Fitting a nanobody to a DUF6883 domain

The site on this DUF6883 domain-containing protein from Alphaproteobacteria poses a mixed chemical problem. A loop offers backbone groups that can form hydrogen bonds, while the surface around it interleaves greasy side chains with polar and charged ones. A binder has to cover the greasy parts without leaving buried polar groups short of partners.

The target sequence is: MATLPNGGRALVEPEKLTGYILNLAHRTGRNKARVFLAALGLSTANANVLGNALSMAAQDSEAILGRTDAFGAHYAVEFVLENEGKRALVRSLWTIRTGEDFPRLVSAFVKDRSDG

The starting nanobody (VHH) is: DVQLVESGGGLVQPGGSLRLSCAASGRISSLYNMGWFRQAPGKAREFVVAITGGGNTKDAVSLEGRFTISRDNAKNTVYLQINSLRPEDTAVYYCASFYGYATLVHPDPDLYKYWGQGTLVTVSS

Backbone model:
Amino acid sequence: MATLPNGGRALVEPEKLTGYILNLAHRTGRNKARVFLAALGLSTANANVLGNALSMAAQDSEAILGRTDAFGAHYAVEFVLENEGKRALVRSLWTIRTGEDFPRLVSAFVKDRSDG
Amino acid sequence: DVQLVESGGGLVQPGGSLRLSCAASGRISSLYNMGWFRQAPGKAREFVVAITGGGNTKDAVSLEGRFTISRDNAKNTVYLQINSLRPEDTAVYYCASFYGYATLVHPDPDLYKYWGQGTLVTVSS
Repeated sequence: MATLPNGGRALVEPEKLTGYILNLAHRTGRNKARVFLAALGLSTANANVLGNALSMAAQDSEAILGRTDAFGAHYAVEFVLENEGKRALVRSLWTIRTGEDFPRLVSAFVKDRSDG
Repeated sequence: DVQLVESGGGLVQPGGSLRLSCAASGRISSLYNMGWFRQAPGKAREFVVAITGGGNTKDAVSLEGRFTISRDNAKNTVYLQINSLRPEDTAVYYCASFYGYATLVHPDPDLYKYWGQGTLVTVSS
């Protein structure tokens, strides 16, 4: 299986989680944040749950290369996350920037329920 | 913001050992990734050893295992143990940190946002 290149060195910035992905007040990200809360019980108060899961997924999960452009190579990694008895499929977006050799988290969102 | 202060540098003889300390101004959590870098006169800053928030360590292969990082959370302090000192180890040693979720060590100094002022280690007869 193809994994994220250098995924063990993937970087998840905590401010990406608390300031955007899980931020219910973010202008463009708040719908994603509401779905994380509803589907998984995740919020800025327990952002470490998502951060640890993203870091592990970047190392261990299958990655799909998307576009490659002047900014870098862009990948998707999907994984099932369980929290507080809830389960959901999370899609995370990563970029290996031109001139760097490790992935950085760009975004994440709940995609579909994996088992309805 | 975290302030980092190195100490323990000085003059040592070849073959000796030295322990450097890096005190952090605030409580360092498992999200702080800590590293040691060094810079000899006229040379680029180079990676020595680092420890992730989760406890994974990695040293520069060229240093042959002579440099060991450890961490004391109760004291908000990170240590560098240097053994079998050689004249080429003469440098200013810097403690550095970045905040984030990381599984493995990052040796690239550009990722480290917080830096100490450095402590000089001189190895001479």

Residues are numbered sequentially along each chain, not by an antibody scheme. Every swap is in the nanobody, and each step is made on the best design so far and compared with it. All structures and outcomes here are computed predictions, and none has been checked by experiment.

1. In CDR3, Y101 bonds backbone to backbone with target V12 and packs against target V12, P14, L17, N48, G51 and N52. L104 rests on target G8 and shares a backbone hydrogen bond with it. What do Y101W and L104N do to target engagement? They probably weaken it. The model finds no reliable pose. Tryptophan may be too large for the tyrosine's niche, and asparagine gives up a greasy surface.

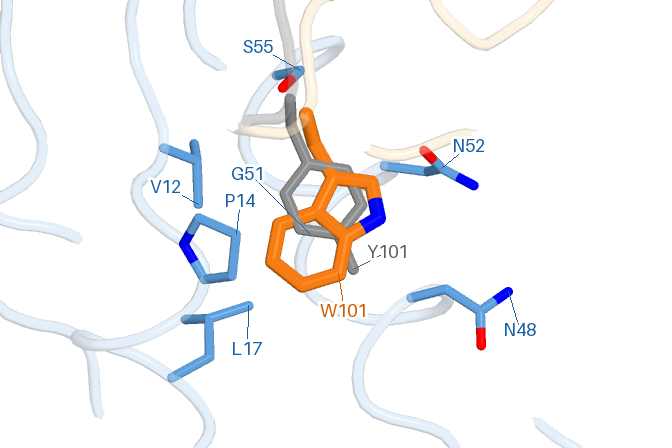
Y101W with target V12, P14, L17, N48, G51 and N52, showing the old side chain in gray, the new one in orange and the target's residues in blue. The close-ups each come from a single predicted structure, whose polar contacts are dashed; the discussion ignores those that don't recur across predictions.

2. L31, in CDR1, leans on target P14, and L104 covers target G8. Are L31Y and L104V a good idea for binding? No, predicted binding drops, and the nanobody's placement is uncertain. Tyrosine may crowd the proline, or valine may fall short of the glycine.

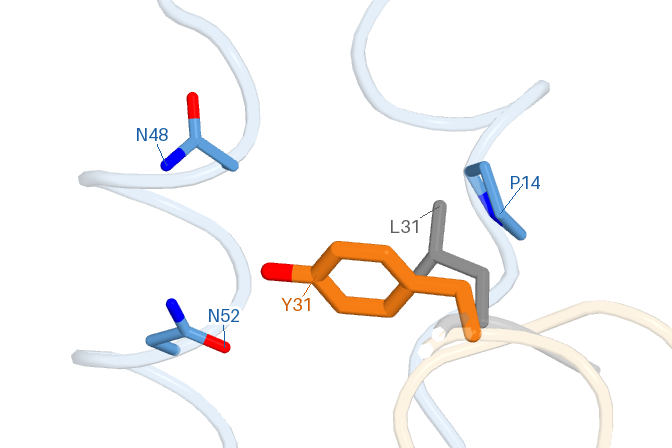
L31Y, laid onto the earlier design's pose, with target P14, N48 and N52.

3. In CDR3, Y99 packs against target P14, while V105 only grazes target R9. Is binding gained or reduced with Y99W and V105L? Reduced, by prediction. No dependable complex emerges. Both swaps add bulk, which may be hard to accommodate here.

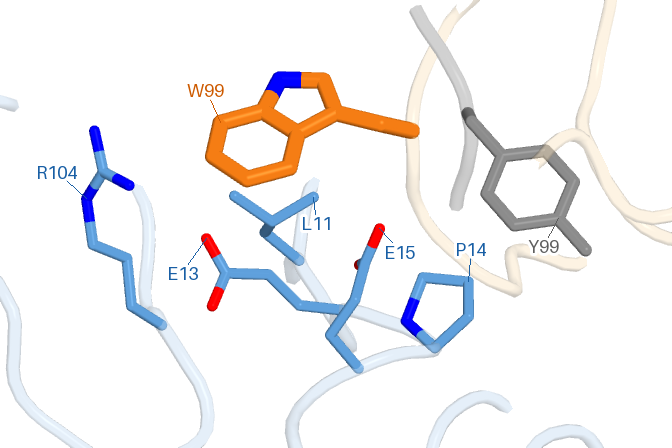
Y99W with target L11, E13, P14 and E15.

4. T103 hydrogen-bonds to target S55, and neighbouring L104 lies against target G8. How does engagement respond to T103E and L104F? It probably weakens. With no trustworthy pose, the cause is open: glutamate may bring an unpartnered charge against the target helix, or phenylalanine may fit poorly over G8.

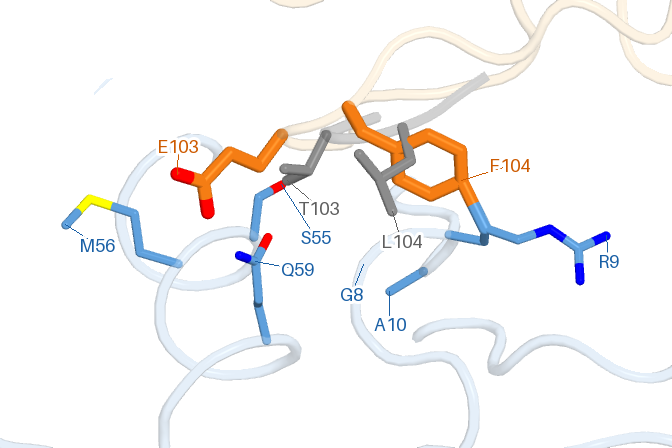
T103E and L104F with target G8, R9, S55, M56 and Q59.

5. L31 touches target P14, and Y101 reaches from target V12 and P14 across to the helix bearing N48 and N52. Are L31F and Y101N wise swaps? The model suggests not, as expected binding falls. It cannot settle on a pose. Asparagine is unlikely to replace the ring's broad packing, though phenylalanine may share the blame.

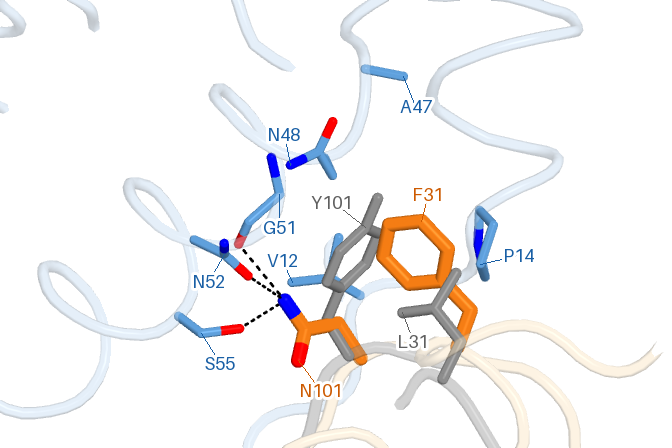
Y101N and L31F with target V12, P14, N48, G51 and N52.

6. A102 brushes target A10 and S55, and L104 sits on target G8. Do A102S and L104V add to binding or take from it? They are predicted to take from it, and the pose is unresolved. Valine at 104 has now featured in two losses, which hints that leucine's shape matters, although neither step tests it alone.

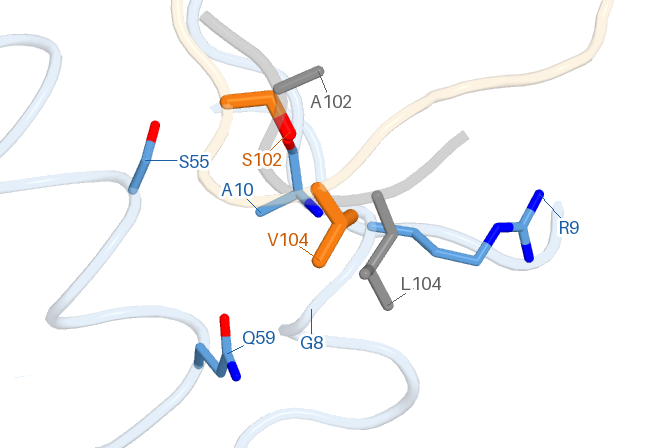
L104V and A102S with target G8, R9, A10 and S55.

7. G100 makes only glancing contact with target V12 and P14, and T103 has its hydrogen bond to target S55. What follows for engagement from G100S and T103V? It probably becomes much stronger, and both swaps are carried forward. S100 hydrogen-bonds to the backbone of target V12, while V103 packs against S55 in place of the old bond. Serine may also steady the loop, and valine keeps threonine's shape with less polarity to bury. The credit cannot be divided between them.

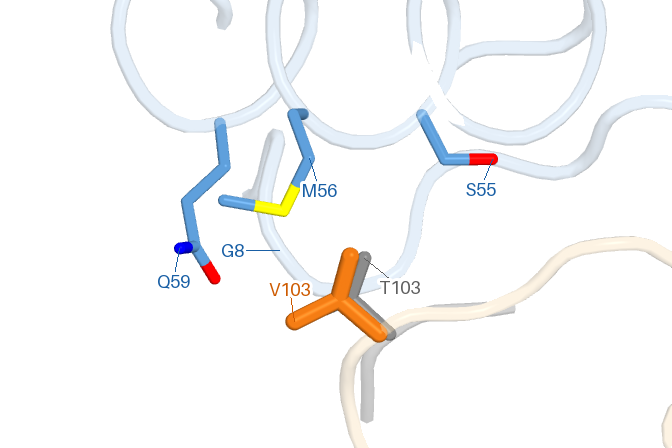
T103V with target G8, S55, M56 and Q59.

8. In CDR3, F98 packs against target L11, whereas D108 has no lasting contact with the target. Are F98L and D108G good or bad for binding? Bad, with a steep predicted drop. L98 hardly reaches L11, and G108 remains out of contact. The thinner packing might matter, but so might the flexibility that glycine brings to the loop.

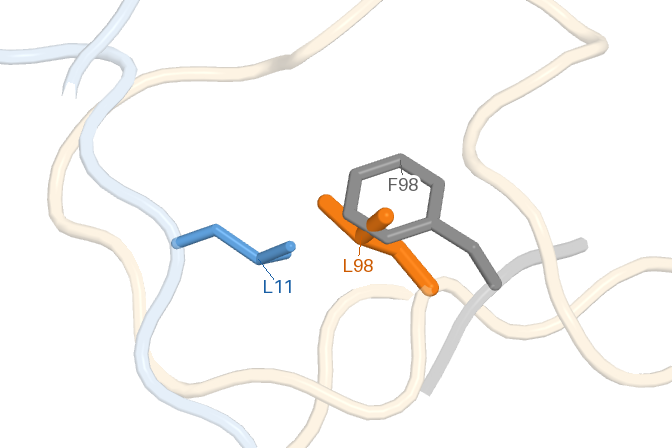
F98L with target L11.

9. Y101 keeps its earlier contacts and, in the best design so far, also hydrogen-bonds to the backbone of target N48. V105 skims target R9. Is binding gained or lost with Y101M and V105I? Much is lost, by prediction, and no credible pose remains. Methionine is greasy but has neither the flat ring nor the hydroxyl, making it the likelier cause.

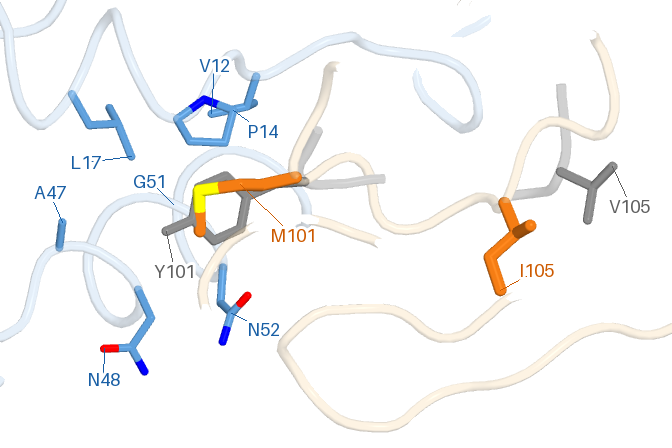
Y101M and V105I with target V12, P14, L17, N48, G51 and N52.

10. F98 rests against target L11, and S100 bonds to the backbone of target V12. What consequence do F98V and S100H have for engagement? It is probably far weaker. The model cannot place the nanobody reliably. Histidine may not fit where little serine approaches the backbone, and valine may be too short to reach L11.

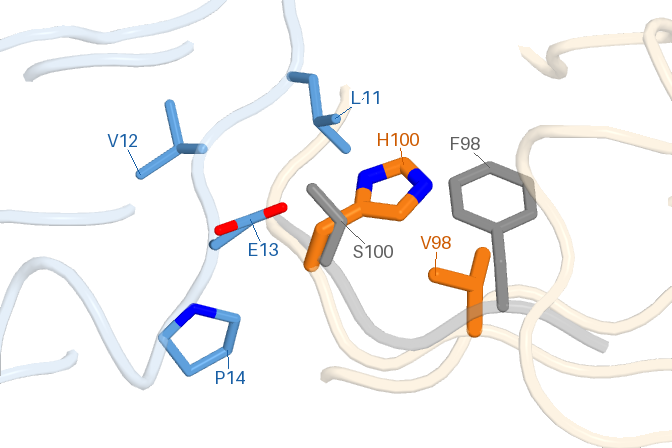
S100H and F98V with target L11, V12, E13 and P14.

11. F98 still packs on target L11, and A102 lightly touches target A10 and S55. Is it a good idea to combine F98L with A102L? Yes, predicted affinity rises, and both swaps stay. L98 again only grazes L11, but L102 packs against target R9, and V103 now also packs on target G8. Leucine plausibly suits the hydrocarbon stem of the arginine. Since F98L appears in both a gain and a loss, its companions probably make the difference, casting suspicion on D108G in step 8.

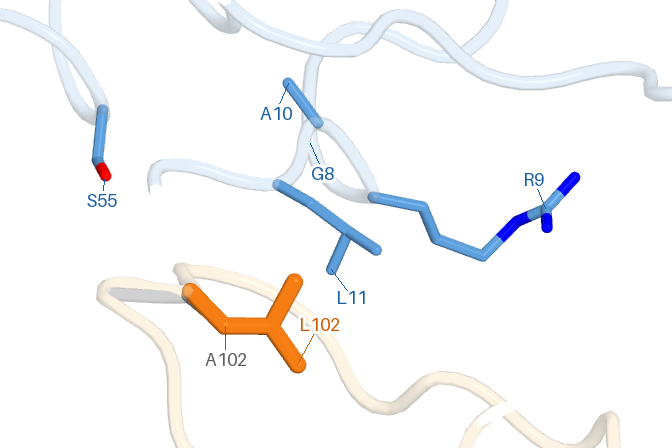
A102L with target G8, R9, A10, L11 and S55.

12. Further along CDR3, P107 brushes target R9, and L111 packs against target L11 and F102. Is binding gained or reduced with P107S and L111V? Gained, by prediction, so this becomes the best design so far. S107 has no steady contact, V111 keeps only target F102, and the nanobody's H106 stops packing on target L11. These lost contacts do not explain the gain; perhaps the loop sits more comfortably.

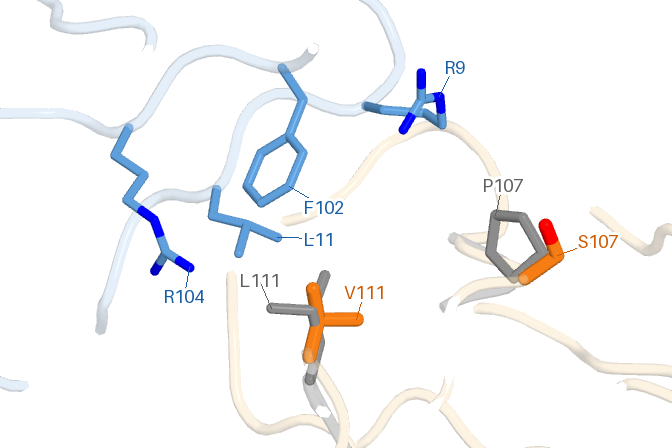
L111V and P107S with target R9, L11, F102 and R104.

13. L98 now packs against target L11, and Y101 still spans target V12, P14 and the adjacent helices. Where do L98F and Y101V leave engagement? Probably much weaker, with no convincing pose. Phenylalanine at 98 was compatible with earlier designs, so the loss of the tyrosine ring is the stronger suspect.

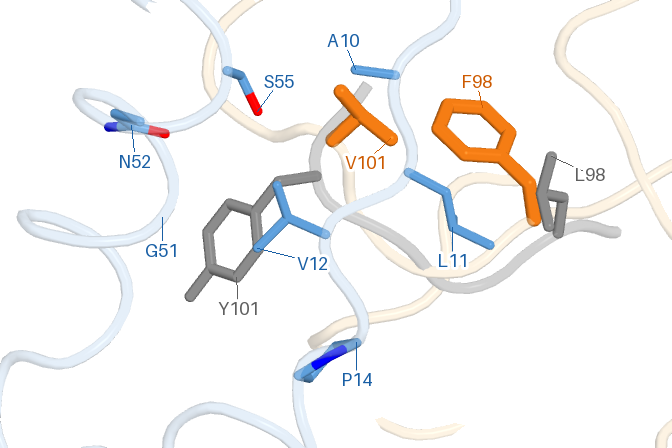
Y101V and L98F with target L11, V12, P14, G51 and N52.

14. V105 barely meets target R9, while H106 hydrogen-bonds to the backbone of that arginine and packs against target R9 and F102. Are V105Q and H106F sensible for binding? No, modelled binding drops sharply, and the placement becomes uncertain. Phenylalanine keeps a ring but lacks histidine's hydrogen-bonding nitrogens, which may matter more than the change at 105.

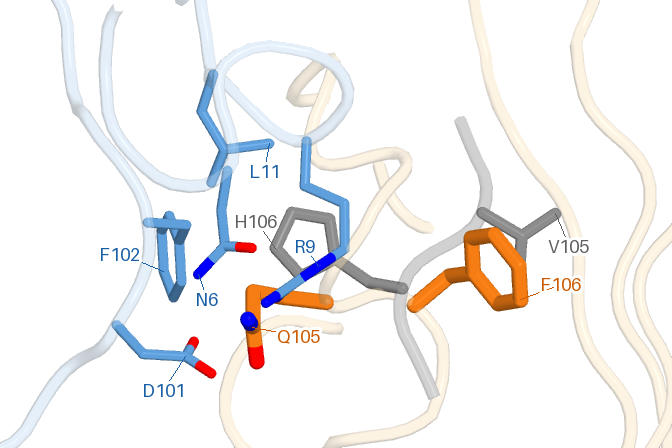
V105Q and H106F, laid onto the earlier design's pose, with target R9, L11 and F102.

15. Y101 occupies its niche by target V12 and P14, and H106 lies against target R9 and F102. Does binding grow or shrink with Y101T and H106W? It is predicted to shrink greatly. No firm pose is found. Threonine may leave the niche underfilled, while tryptophan may be too bulky to bond as histidine does.

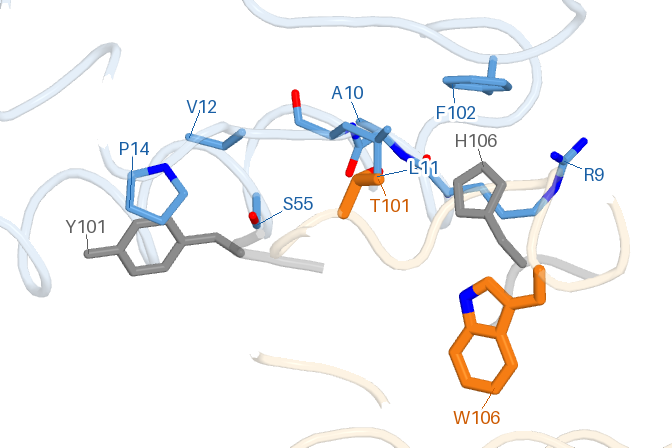
Y101T and H106W, laid onto the earlier design's pose, with target R9, V12, P14 and F102.

16. The nanobody's L102 and H106 both pack against target R9, with H106 also bonding to its backbone. What happens to engagement with L102Q and H106R? It probably weakens a great deal, and the model gives no dependable arrangement. Glutamine makes a greasy contact polar, and the new arginine may be repelled by the target's own.

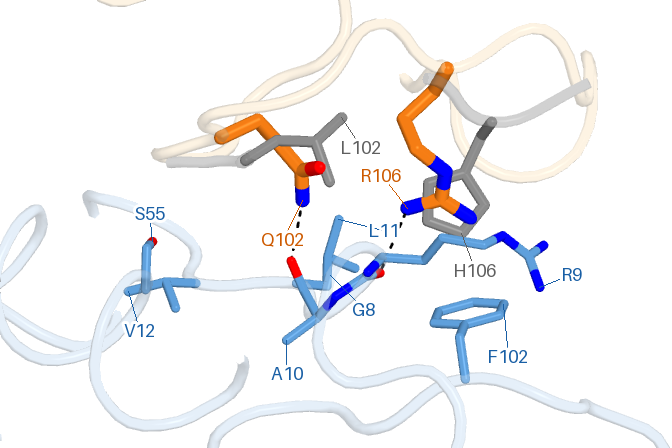
H106R and L102Q with target G8, R9, L11 and F102.

17. Y99 now packs against target E15 as well as P14, and H106 keeps its contacts with target R9 and F102. Are Y99V and H106M a good or a bad idea? A bad one, as expected binding falls steeply. The pose is undetermined. Valine offers less surface than tyrosine, and methionine cannot reproduce histidine's hydrogen bond, so either could be responsible.

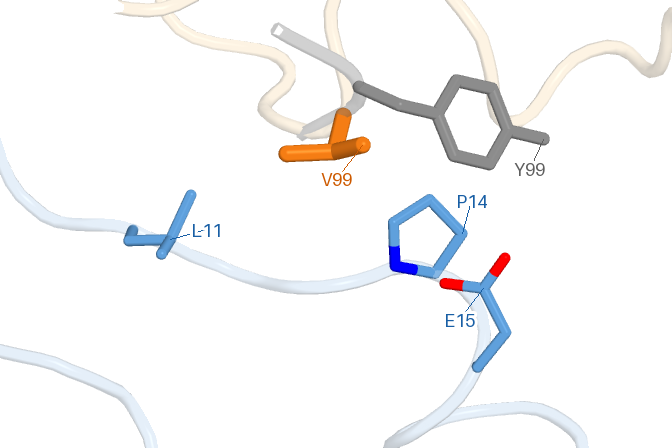
Y99V with target L11, P14 and E15.

The best design overall comes from step 12 and carries F98L, G100S, A102L, T103V, P107S and L111V. It is predicted to bind far better than the start, with a confidently modelled interface.

Its sequence is: DVQLVESGGGLVQPGGSLRLSCAASGRISSLYNMGWFRQAPGKAREFVVAITGGGNTKDAVSLEGRFTISRDNAKNTVYLQINSLRPEDTAVYYCASLYSYLVLVHSDPDVYKYWGQGTLVTVSS

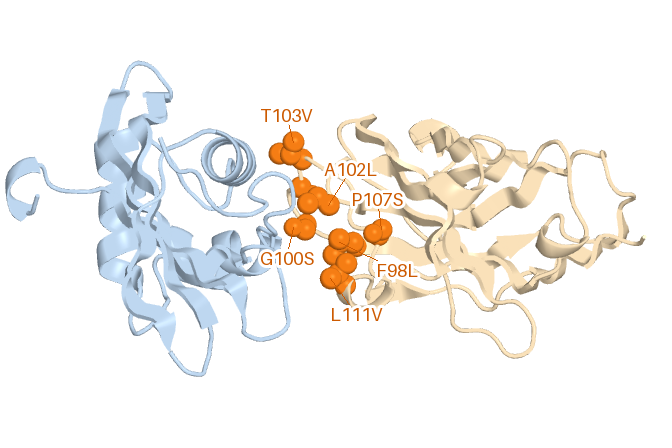
The whole final complex, with the target in pale blue, the nanobody in pale orange and the side chains that differ from the start as orange spheres.

The predictions favor a CDR3 that follows the target's backbone from G8 to V12, hydrogen-bonding to V12 through S100 and Y101, to G8 through L104 and to R9 through H106. They favor tyrosine at 101 to fill the niche by target P14, L17, N48, G51 and N52, a small hydroxyl side chain at 100, and histidine's compact, polar ring at 106.

Around these bonds, the modelled preference is for moderately sized greasy side chains: leucine at 102 against target R9, valine at 103 against target G8 and S55, leucine at 104 over target G8, leucine at 98 by target L11, and valine at 111 against target F102. L31 and Y99 cover target P14.

The predictions argue against replacing Y101, L104 or H106, since every design that does so fares worse. They also counsel caution with extra bulk at 31, 99 or 100, charge at 103 and glycine at 108. Because the swaps come in pairs, these are leanings rather than verdicts on single residues.